The target, an integrase from Pseudomonadota or possibly one domain of it, had this sequence: MSFHLFEHRRDAHIRRSREYLEEANVARVEHQAAAEHHSALAKMYGERIARIEAEINNALQPPSLVARPLVDESGNDDERPKMESVVTYPARSVRS

The starting design was an 89-residue minibinder: MNRDNLSRRKRRVLFRRALIIIEDIGKAETDLEARQLAELFGELLSRLLSPRALGRLAREARRKAEETGNSNFLAAERASLEARERAAA

Backbone model:
């Protein structure tokens, strides 16, 4: 049996091992990218869930609370029945 | 060379991942979701792909927008171009 035959088999094993190492490195990089991809999806779905929960919560509020969004009436402060304060004030009795 | 071959395999695998990412942007339910997802993926894409590959990705996204009429793919195109600028910096 020749030492050269042993060396050829060892060298072939080393080449195959390097191919496996290459494959593992590529797979690791792909799975790392996939993990970040899915993490971003999870974040998006978390935000979608929060939006849907807010919509459900808003739909469960009694209608009289709809005036809460002072923001939504951009300037509908005017429609507040202000009185100024008025007066009710017993005010009305005092108004004059 | 072995490094060139490994580098080419990595680039191919990562570009395939990027195409899947583009498709997921296309599935967004609202324009806001598409923008947010595109921004998150733009950061990832700028670390994964070269400026040249990001240019190719942008052209693919534009082609998908034209084929489907789905404006989510325009957000994907924009994110890819912005990622390209980031990767080139």
């Amino acid at each position: 049996m020749s030492f050269h035959l042993f060396e050829h088999r060892r060298d072939a094993h080393i080449r195959r091992s390097r191919e496996y190492l290459e494959e593992a490195n590529v797979a690791r990089v792909e799975h790392q990218a996939a993990a970040e991809h899915h993490s971003a999806l999870a974040k998006m779905y978390g935000e979608r869930i929060a939006r849907i929960e807010a919509e459900i919560n808003n739909a469960l509020q009694p209608p009289s609370l709809v005036a809460r969004p002072l923001v939504d009436e951009s300037g509908n402060d005017d429609e507040r029945p202000k009185m100024e304060s008025v007066v009710t004030y017993p005010a009305r009795s005092v108004r004059s | 060379m072995n490094r060139d071959n490994l580098s080419r395999r990595k680039r191919r695998v990562l570009f395939r991942r990027a195409l899947i990412i583009i498709e997921d942007i296309g599935k967004a339910e609202t324009d806001l979701e598409a923008r947010q997802l595109a921004e998150l993926f733009g950061e990832l894409l700028s670390r994964l792909l070269s400026p040249r590959a990001l240019g190719r990705l942008a052209r693919e996204a534009r082609r998908k927008a034209e084929e489907t009429g789905n404006s989510n793919f325009l957000a994907a195109e924009r994110a890819s171009l912005e990622a390209r600028e980031r990767a080139a910096a």

The site was a helical stretch of the target running from E22 to R51. One end mixed acidic E22 and E30 with hydrophobic V26 and V29. The middle offered small alanines around E36 and H37, followed by nonpolar L41 and M44, and the far end carried charged E47, R48 and R51. The binder lay along this stretch using its first two helices and nearby loops.

All structures and binding outcomes described here were computed, and none was measured. Every substitution was made in the binder, and each mutant was compared with the baseline, meaning the best design up to that point.

The R17D mutant was predicted to bind far more weakly than the starting design. From helix 1, the binder's R17 had formed a salt bridge with target E30, packed against target A34 and H37, and hydrogen-bonded to that histidine. With aspartate there, the binder could not be placed reliably, so the new contacts were unknown. A short, negative side chain probably lacked the reach for arginine's interactions, and it may also have been repelled by target E30.

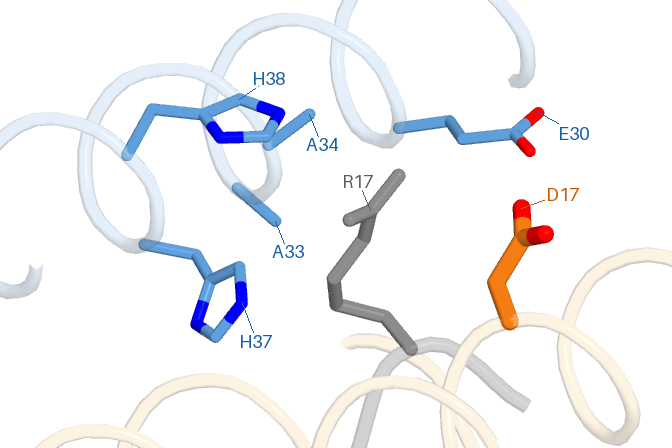
R17D is shown near target E30, A34 and H37, with the old side chain in gray, the new one in orange and target residues in blue. The close-ups each come from a single predicted structure, whose polar contacts are dashed; some don't hold up in repeat predictions, and the text doesn't count them.

Combining L6N+I20S+R47N left predicted binding about where it was. In the baseline, the binder's loop residue L6 rested on target E22, I20 in helix 1 rested on target H37, and R47 in helix 2 paired with target E36. The new N6 and S20 only grazed their partners, and N47 made no lasting contact. Since all of this could be given up at once, these contacts seemed to contribute little. The starting design remained the baseline.

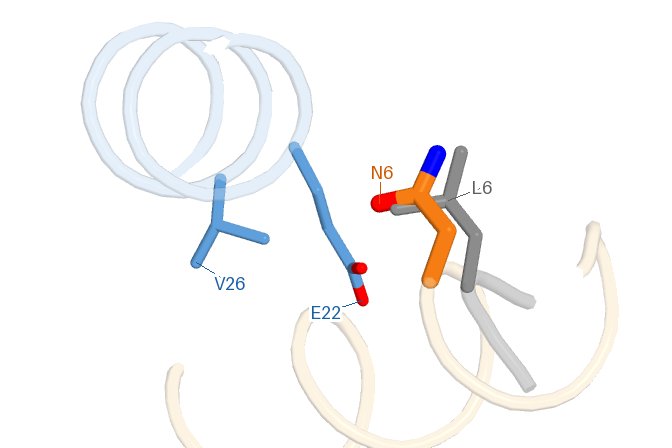
The L6N substitution is shown with target E22 and V26.

K10H+R17M+E29A was predicted to bind more weakly. In binder helix 1, H10 kept the lysine's contact with target V26 but not with V29, while M17 lay against target E30, A33 and A34 without arginine's salt bridge or hydrogen bond. In the following loop, the binder's E29 had formed salt bridges with target R48 and R51, whereas alanine hardly reached R48. The pose also shifted, with binder E33 gaining packing against target R51 and binder L14 leaving target V29. The lost charge pairs were a plausible cause, but no single substitution could be blamed.

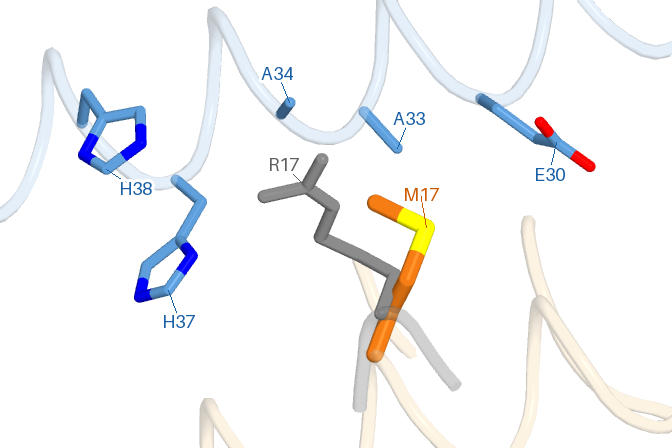
R17M is shown among target E30, A33, A34 and H37.

With R17T alone, the design was predicted to bind more weakly than the baseline. No dependable pose emerged to show what the threonine touched. Threonine is uncharged, so repulsion from target E30 could not be the whole explanation at this position. More likely, the site favored something arginine supplied: a long side chain whose positive, hydrogen-bonding tip could reach target E30 and H37.

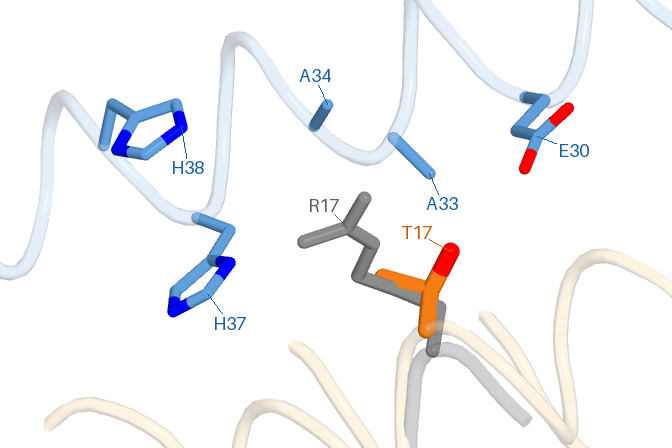
This close-up shows R17T with target E30, A33, A34 and H37.

L32R, in helix 2, gave a mutant predicted to bind more tightly. The leucine had made no sustained contact with the target, but the arginine formed a salt bridge with target E47. Its extra length and positive charge apparently let the binder use an acidic residue at the edge of the site. L32R was carried forward as the new baseline.

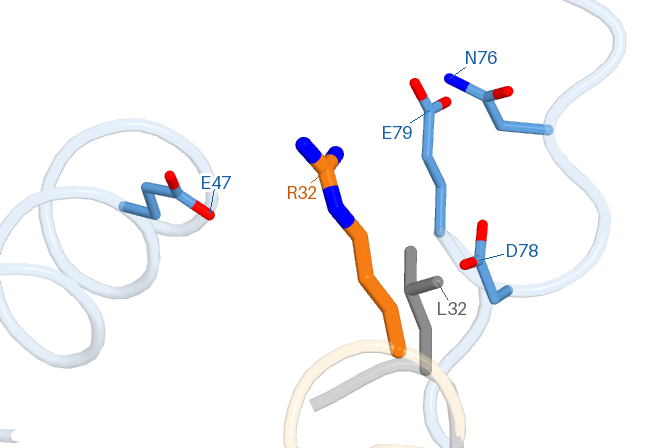
L32R is shown with target E47, N76, D78 and E79, with the old binder laid onto the new pose.

On that background, R17L was predicted to bind more weakly. Leucine packed against target A33 and A34, but it could neither pair with target E30 nor hydrogen-bond to target H37 as arginine had. The binder shifted, gaining packing from its D24 to target H37 and from its L37 to target A40, while its I20 came away from target H37 and its L44 from target E36. As with methionine, nonpolar contact with the alanines seemed a poor replacement for arginine's polar interactions.

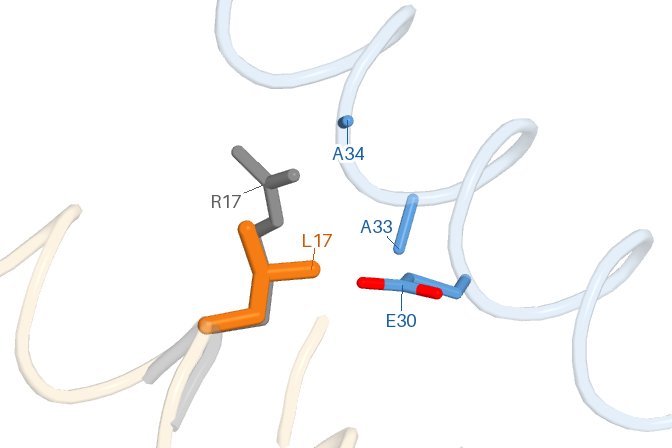
R17L is shown beside target E30, A33 and A34, with the old binder superimposed on the new pose.

R35H made no appreciable difference to predicted binding. Neither arginine nor histidine at this helix 2 position held a contact with the target, so there was presumably little to gain or lose. The baseline kept its arginine.

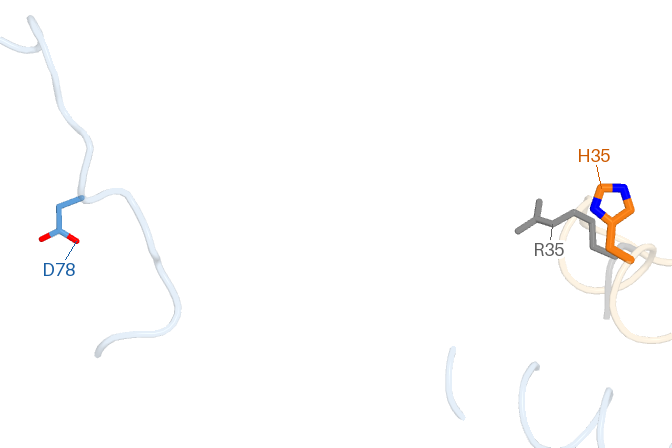
The R35H substitution is shown with target D78.

The I20N mutant was predicted to bind about as tightly as the baseline, and it was not retained. Isoleucine in binder helix 1 had packed against target H37, which asparagine only brushed. This agreed with the earlier mutant containing I20S and suggested that position 20 was a minor partner for that histidine, which binder R17, I21 and D24 also contacted.

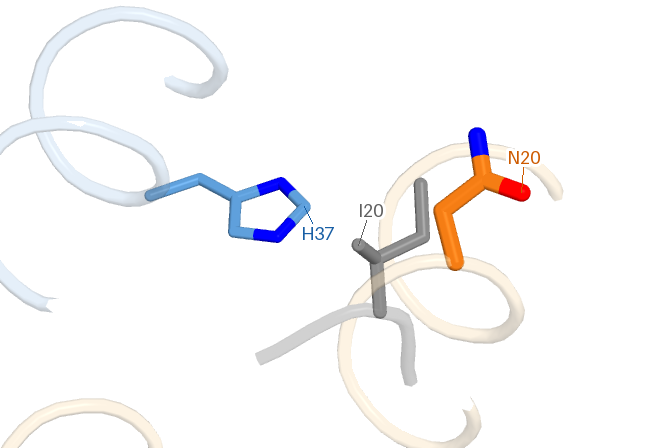
I20N is shown next to target H37.

Predicted binding was also essentially unchanged by L40A. The leucine in binder helix 2 had sat against target A40, and the smaller alanine scarcely reached it. Trimming a hydrophobic side chain at an interface often carries a cost, but this contact appeared dispensable. The baseline stayed as it was.

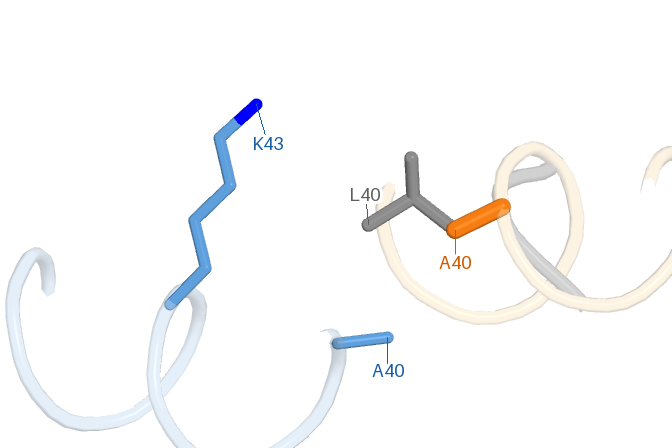
L40A is shown with target A40 and K43.

E29G was predicted to bind more weakly. The glutamate in the binder's loop had packed against target R48 and formed salt bridges with target R48 and R51, while glycine kept only a glancing contact with R48. Elsewhere, binder R9 gained a salt bridge with target E22 and binder L40 met target K43. In this background, those additions apparently did not make up for removing a negative charge from beside the target's arginines.

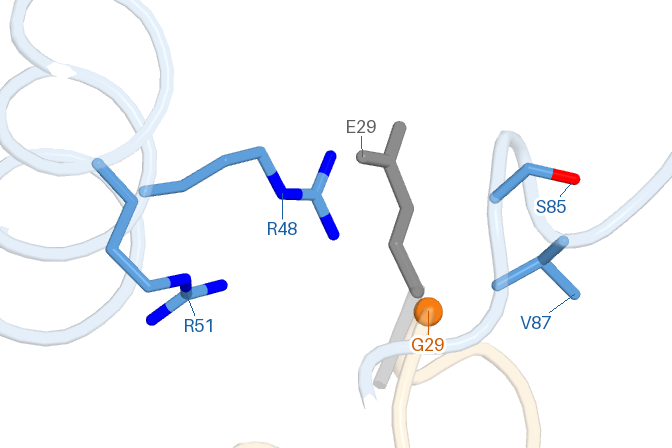
E29G is shown with target R48, R51, S85 and V87.

The K10A+I21F+L40A mutant was predicted to bind more tightly. Binder K10 had only skimmed target V26 and V29 in the baseline, and alanine still skimmed V26. The binder's F21 packed against target H37, as isoleucine had, and its A40 had little contact with target A40. The pose shifted too: binder L6 moved from target E22 to V29, binder S7 hydrogen-bonded to target E22, and binder L37 gained contact with target A40.

An aromatic ring can pack well against histidine, which made I21F a reasonable candidate for the gain. However, only L40A had been tested alone, with no clear effect, so the credit belonged to the combination. All three substitutions joined L32R in the baseline.

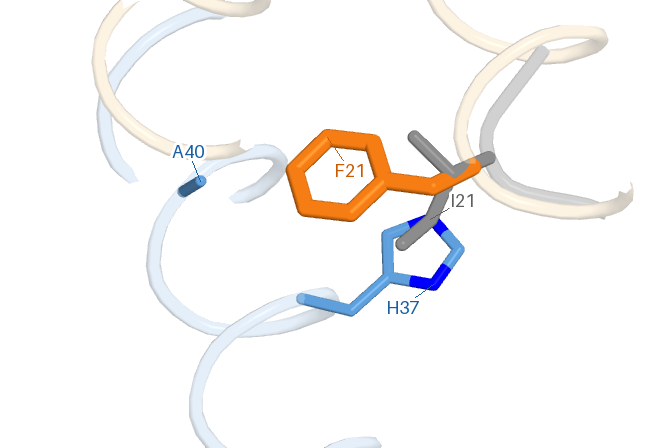
The I21F substitution is shown with target H37 and A40.

R32M was predicted to bind neither more tightly nor more weakly to any clear degree. In the shifted baseline, the binder's R32 was only in faint contact with target E47, and methionine packed against target R51 instead. Trading a marginal polar contact for some packing may have been an even exchange. Arginine stayed in the design.

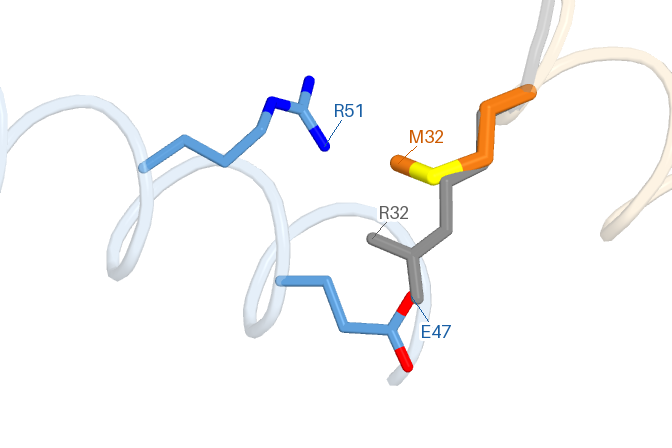
R32M is shown alongside target E47 and R51.

When E29G was made on this newer baseline, predicted binding held roughly level. Here the binder's E29 had packed and paired with target R48 but had no salt bridge to R51. Glycine made a backbone-to-backbone hydrogen bond with target K82, well beyond the helical site in sequence. Binder D31 also paired with target K82, the backbone of binder R32 bonded to that of target D78, and binder R16 formed a salt bridge with target E30.

Having less to lose and different contacts to compensate could explain why the same substitution fared differently than before. With no predicted advantage, it was left out of the baseline.

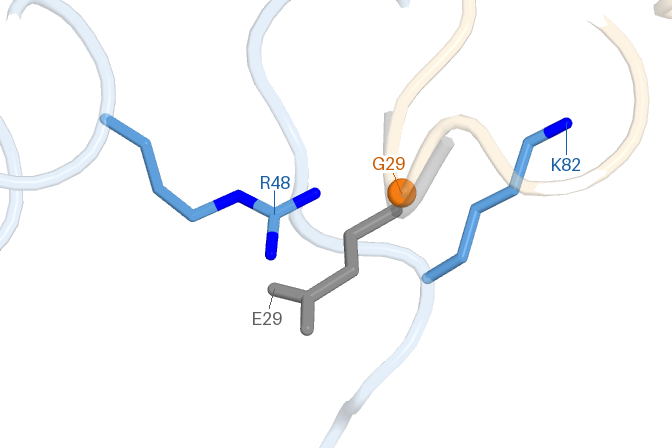
E29G is shown with target R48 and K82.

With L45Y in helix 2, the design was predicted to bind more tightly. Leucine had made no persistent contact with the target, and tyrosine only just reached target A33. So light a touch did not explain the result. The mutant became the new baseline.

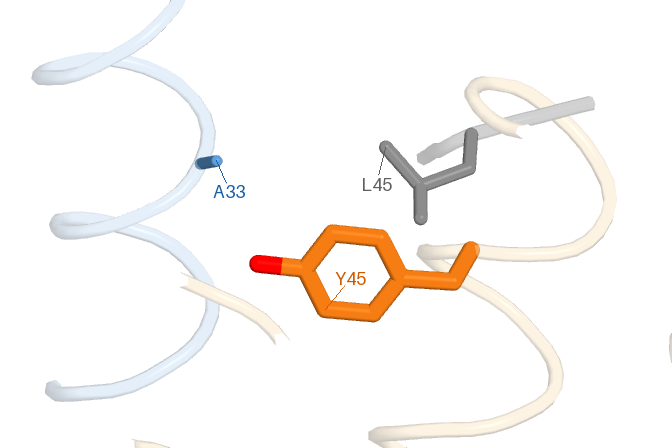
L45Y is shown near target A33.

N72R produced about the same predicted binding as the baseline. The position lay in binder helix 4, where neither asparagine nor arginine engaged the target consistently. A hydrogen bond appeared elsewhere, between binder Q36 and target E47, without an evident benefit, and the substitution was not kept.

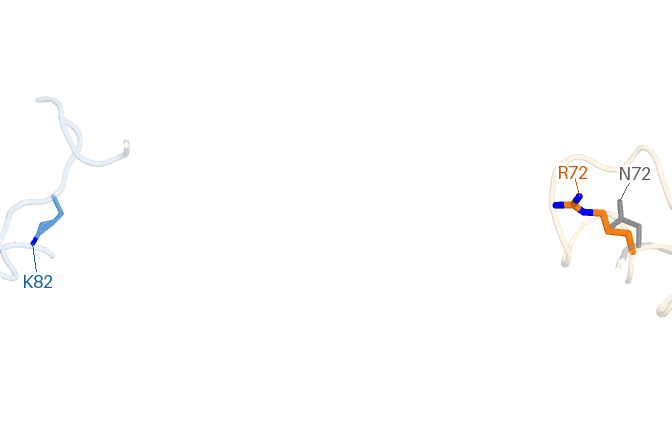
The N72R substitution is shown with target K82.

For Q36S+E77Y+R78E, predicted binding was again little changed. Glutamine in binder helix 2 had packed against target M44, whereas the shorter serine merely grazed target E47. Binder positions 77 and 78, both in helix 4, had no stable target contact before or after. The glutamine's packing appeared expendable, perhaps because binder E33 and L37 also covered that methionine. The baseline did not change.

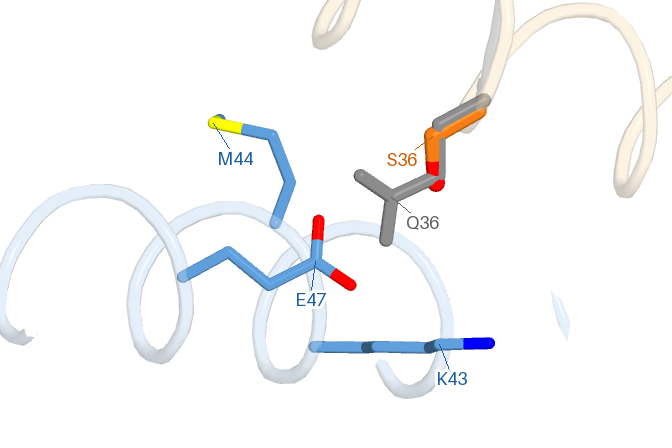
Q36S is shown with target K43, M44 and E47.

The G69T mutant was predicted to bind much like the baseline and was not carried forward. This binder loop position had no regular contact with the target as either glycine or threonine, consistent with its having little part in the interface.

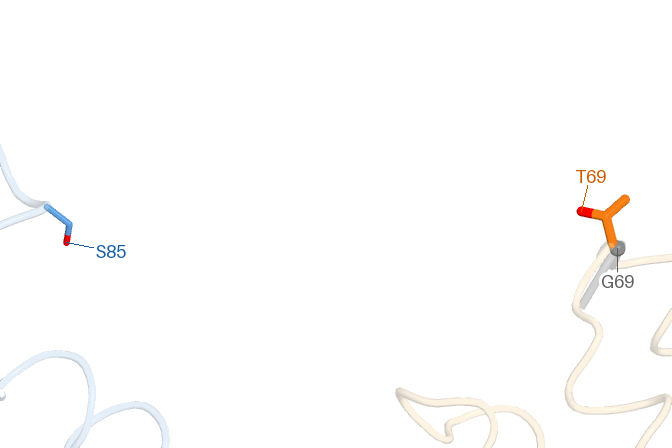
G69T is shown with target S85.

The best design overall was therefore K10A+I21F+L32R+L40A+L45Y. It was predicted to bind far more tightly than the starting design, and its interface was modelled with confidence.

Its sequence was: MNRDNLSRRARRVLFRRALIFIEDIGKAETDREARQLAEAFGELYSRLLSPRALGRLAREARRKAEETGNSNFLAAERASLEARERAAA

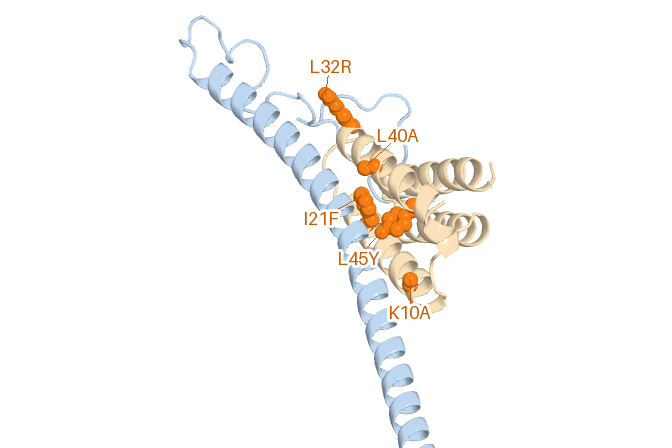
The whole final complex is shown with the target in pale blue, the binder in pale orange and the side chains that differ from the start as orange spheres.

Taken together, the predictions favored a binder that covered the target's nonpolar patches and met its charged residues with opposite charges. The clearest preference was for arginine at binder position 17, which in the final complex packed against target E30 and A34 and hydrogen-bonded to target H37, while neighboring binder R16 supplied the salt bridge to E30. Target H37 was also met by an aromatic ring from binder F21 and a hydrogen bond from binder D24. Hydrophobic side chains lined the site, with binder V13 and L14 on target V26 and V29, binder L44 on target A33, and binder L37 on target A40, L41 and M44. Those roles were read from the structures and were not tested by substitution.

At the charged far end, the favored arrangement placed acidic binder E29 and E33 against target R48, with E33 also reaching target R51, and binder R32 against target E47, although methionine did about as well at position 32 in one background. The predictions also preferred tyrosine to leucine at binder position 45, for unclear reasons, and favored the binder's A10, F21 and A40 as a set. The substitutions tried at binder positions 6, 20, 35, 36 and 47, or away from the site at 69, 72, 77 and 78, made little difference. The changes to avoid, according to the predictions, were replacing binder R17 with a shorter or nonpolar residue, above all an acidic one, and removing the charge at binder position 29 when it paired with both target R48 and R51.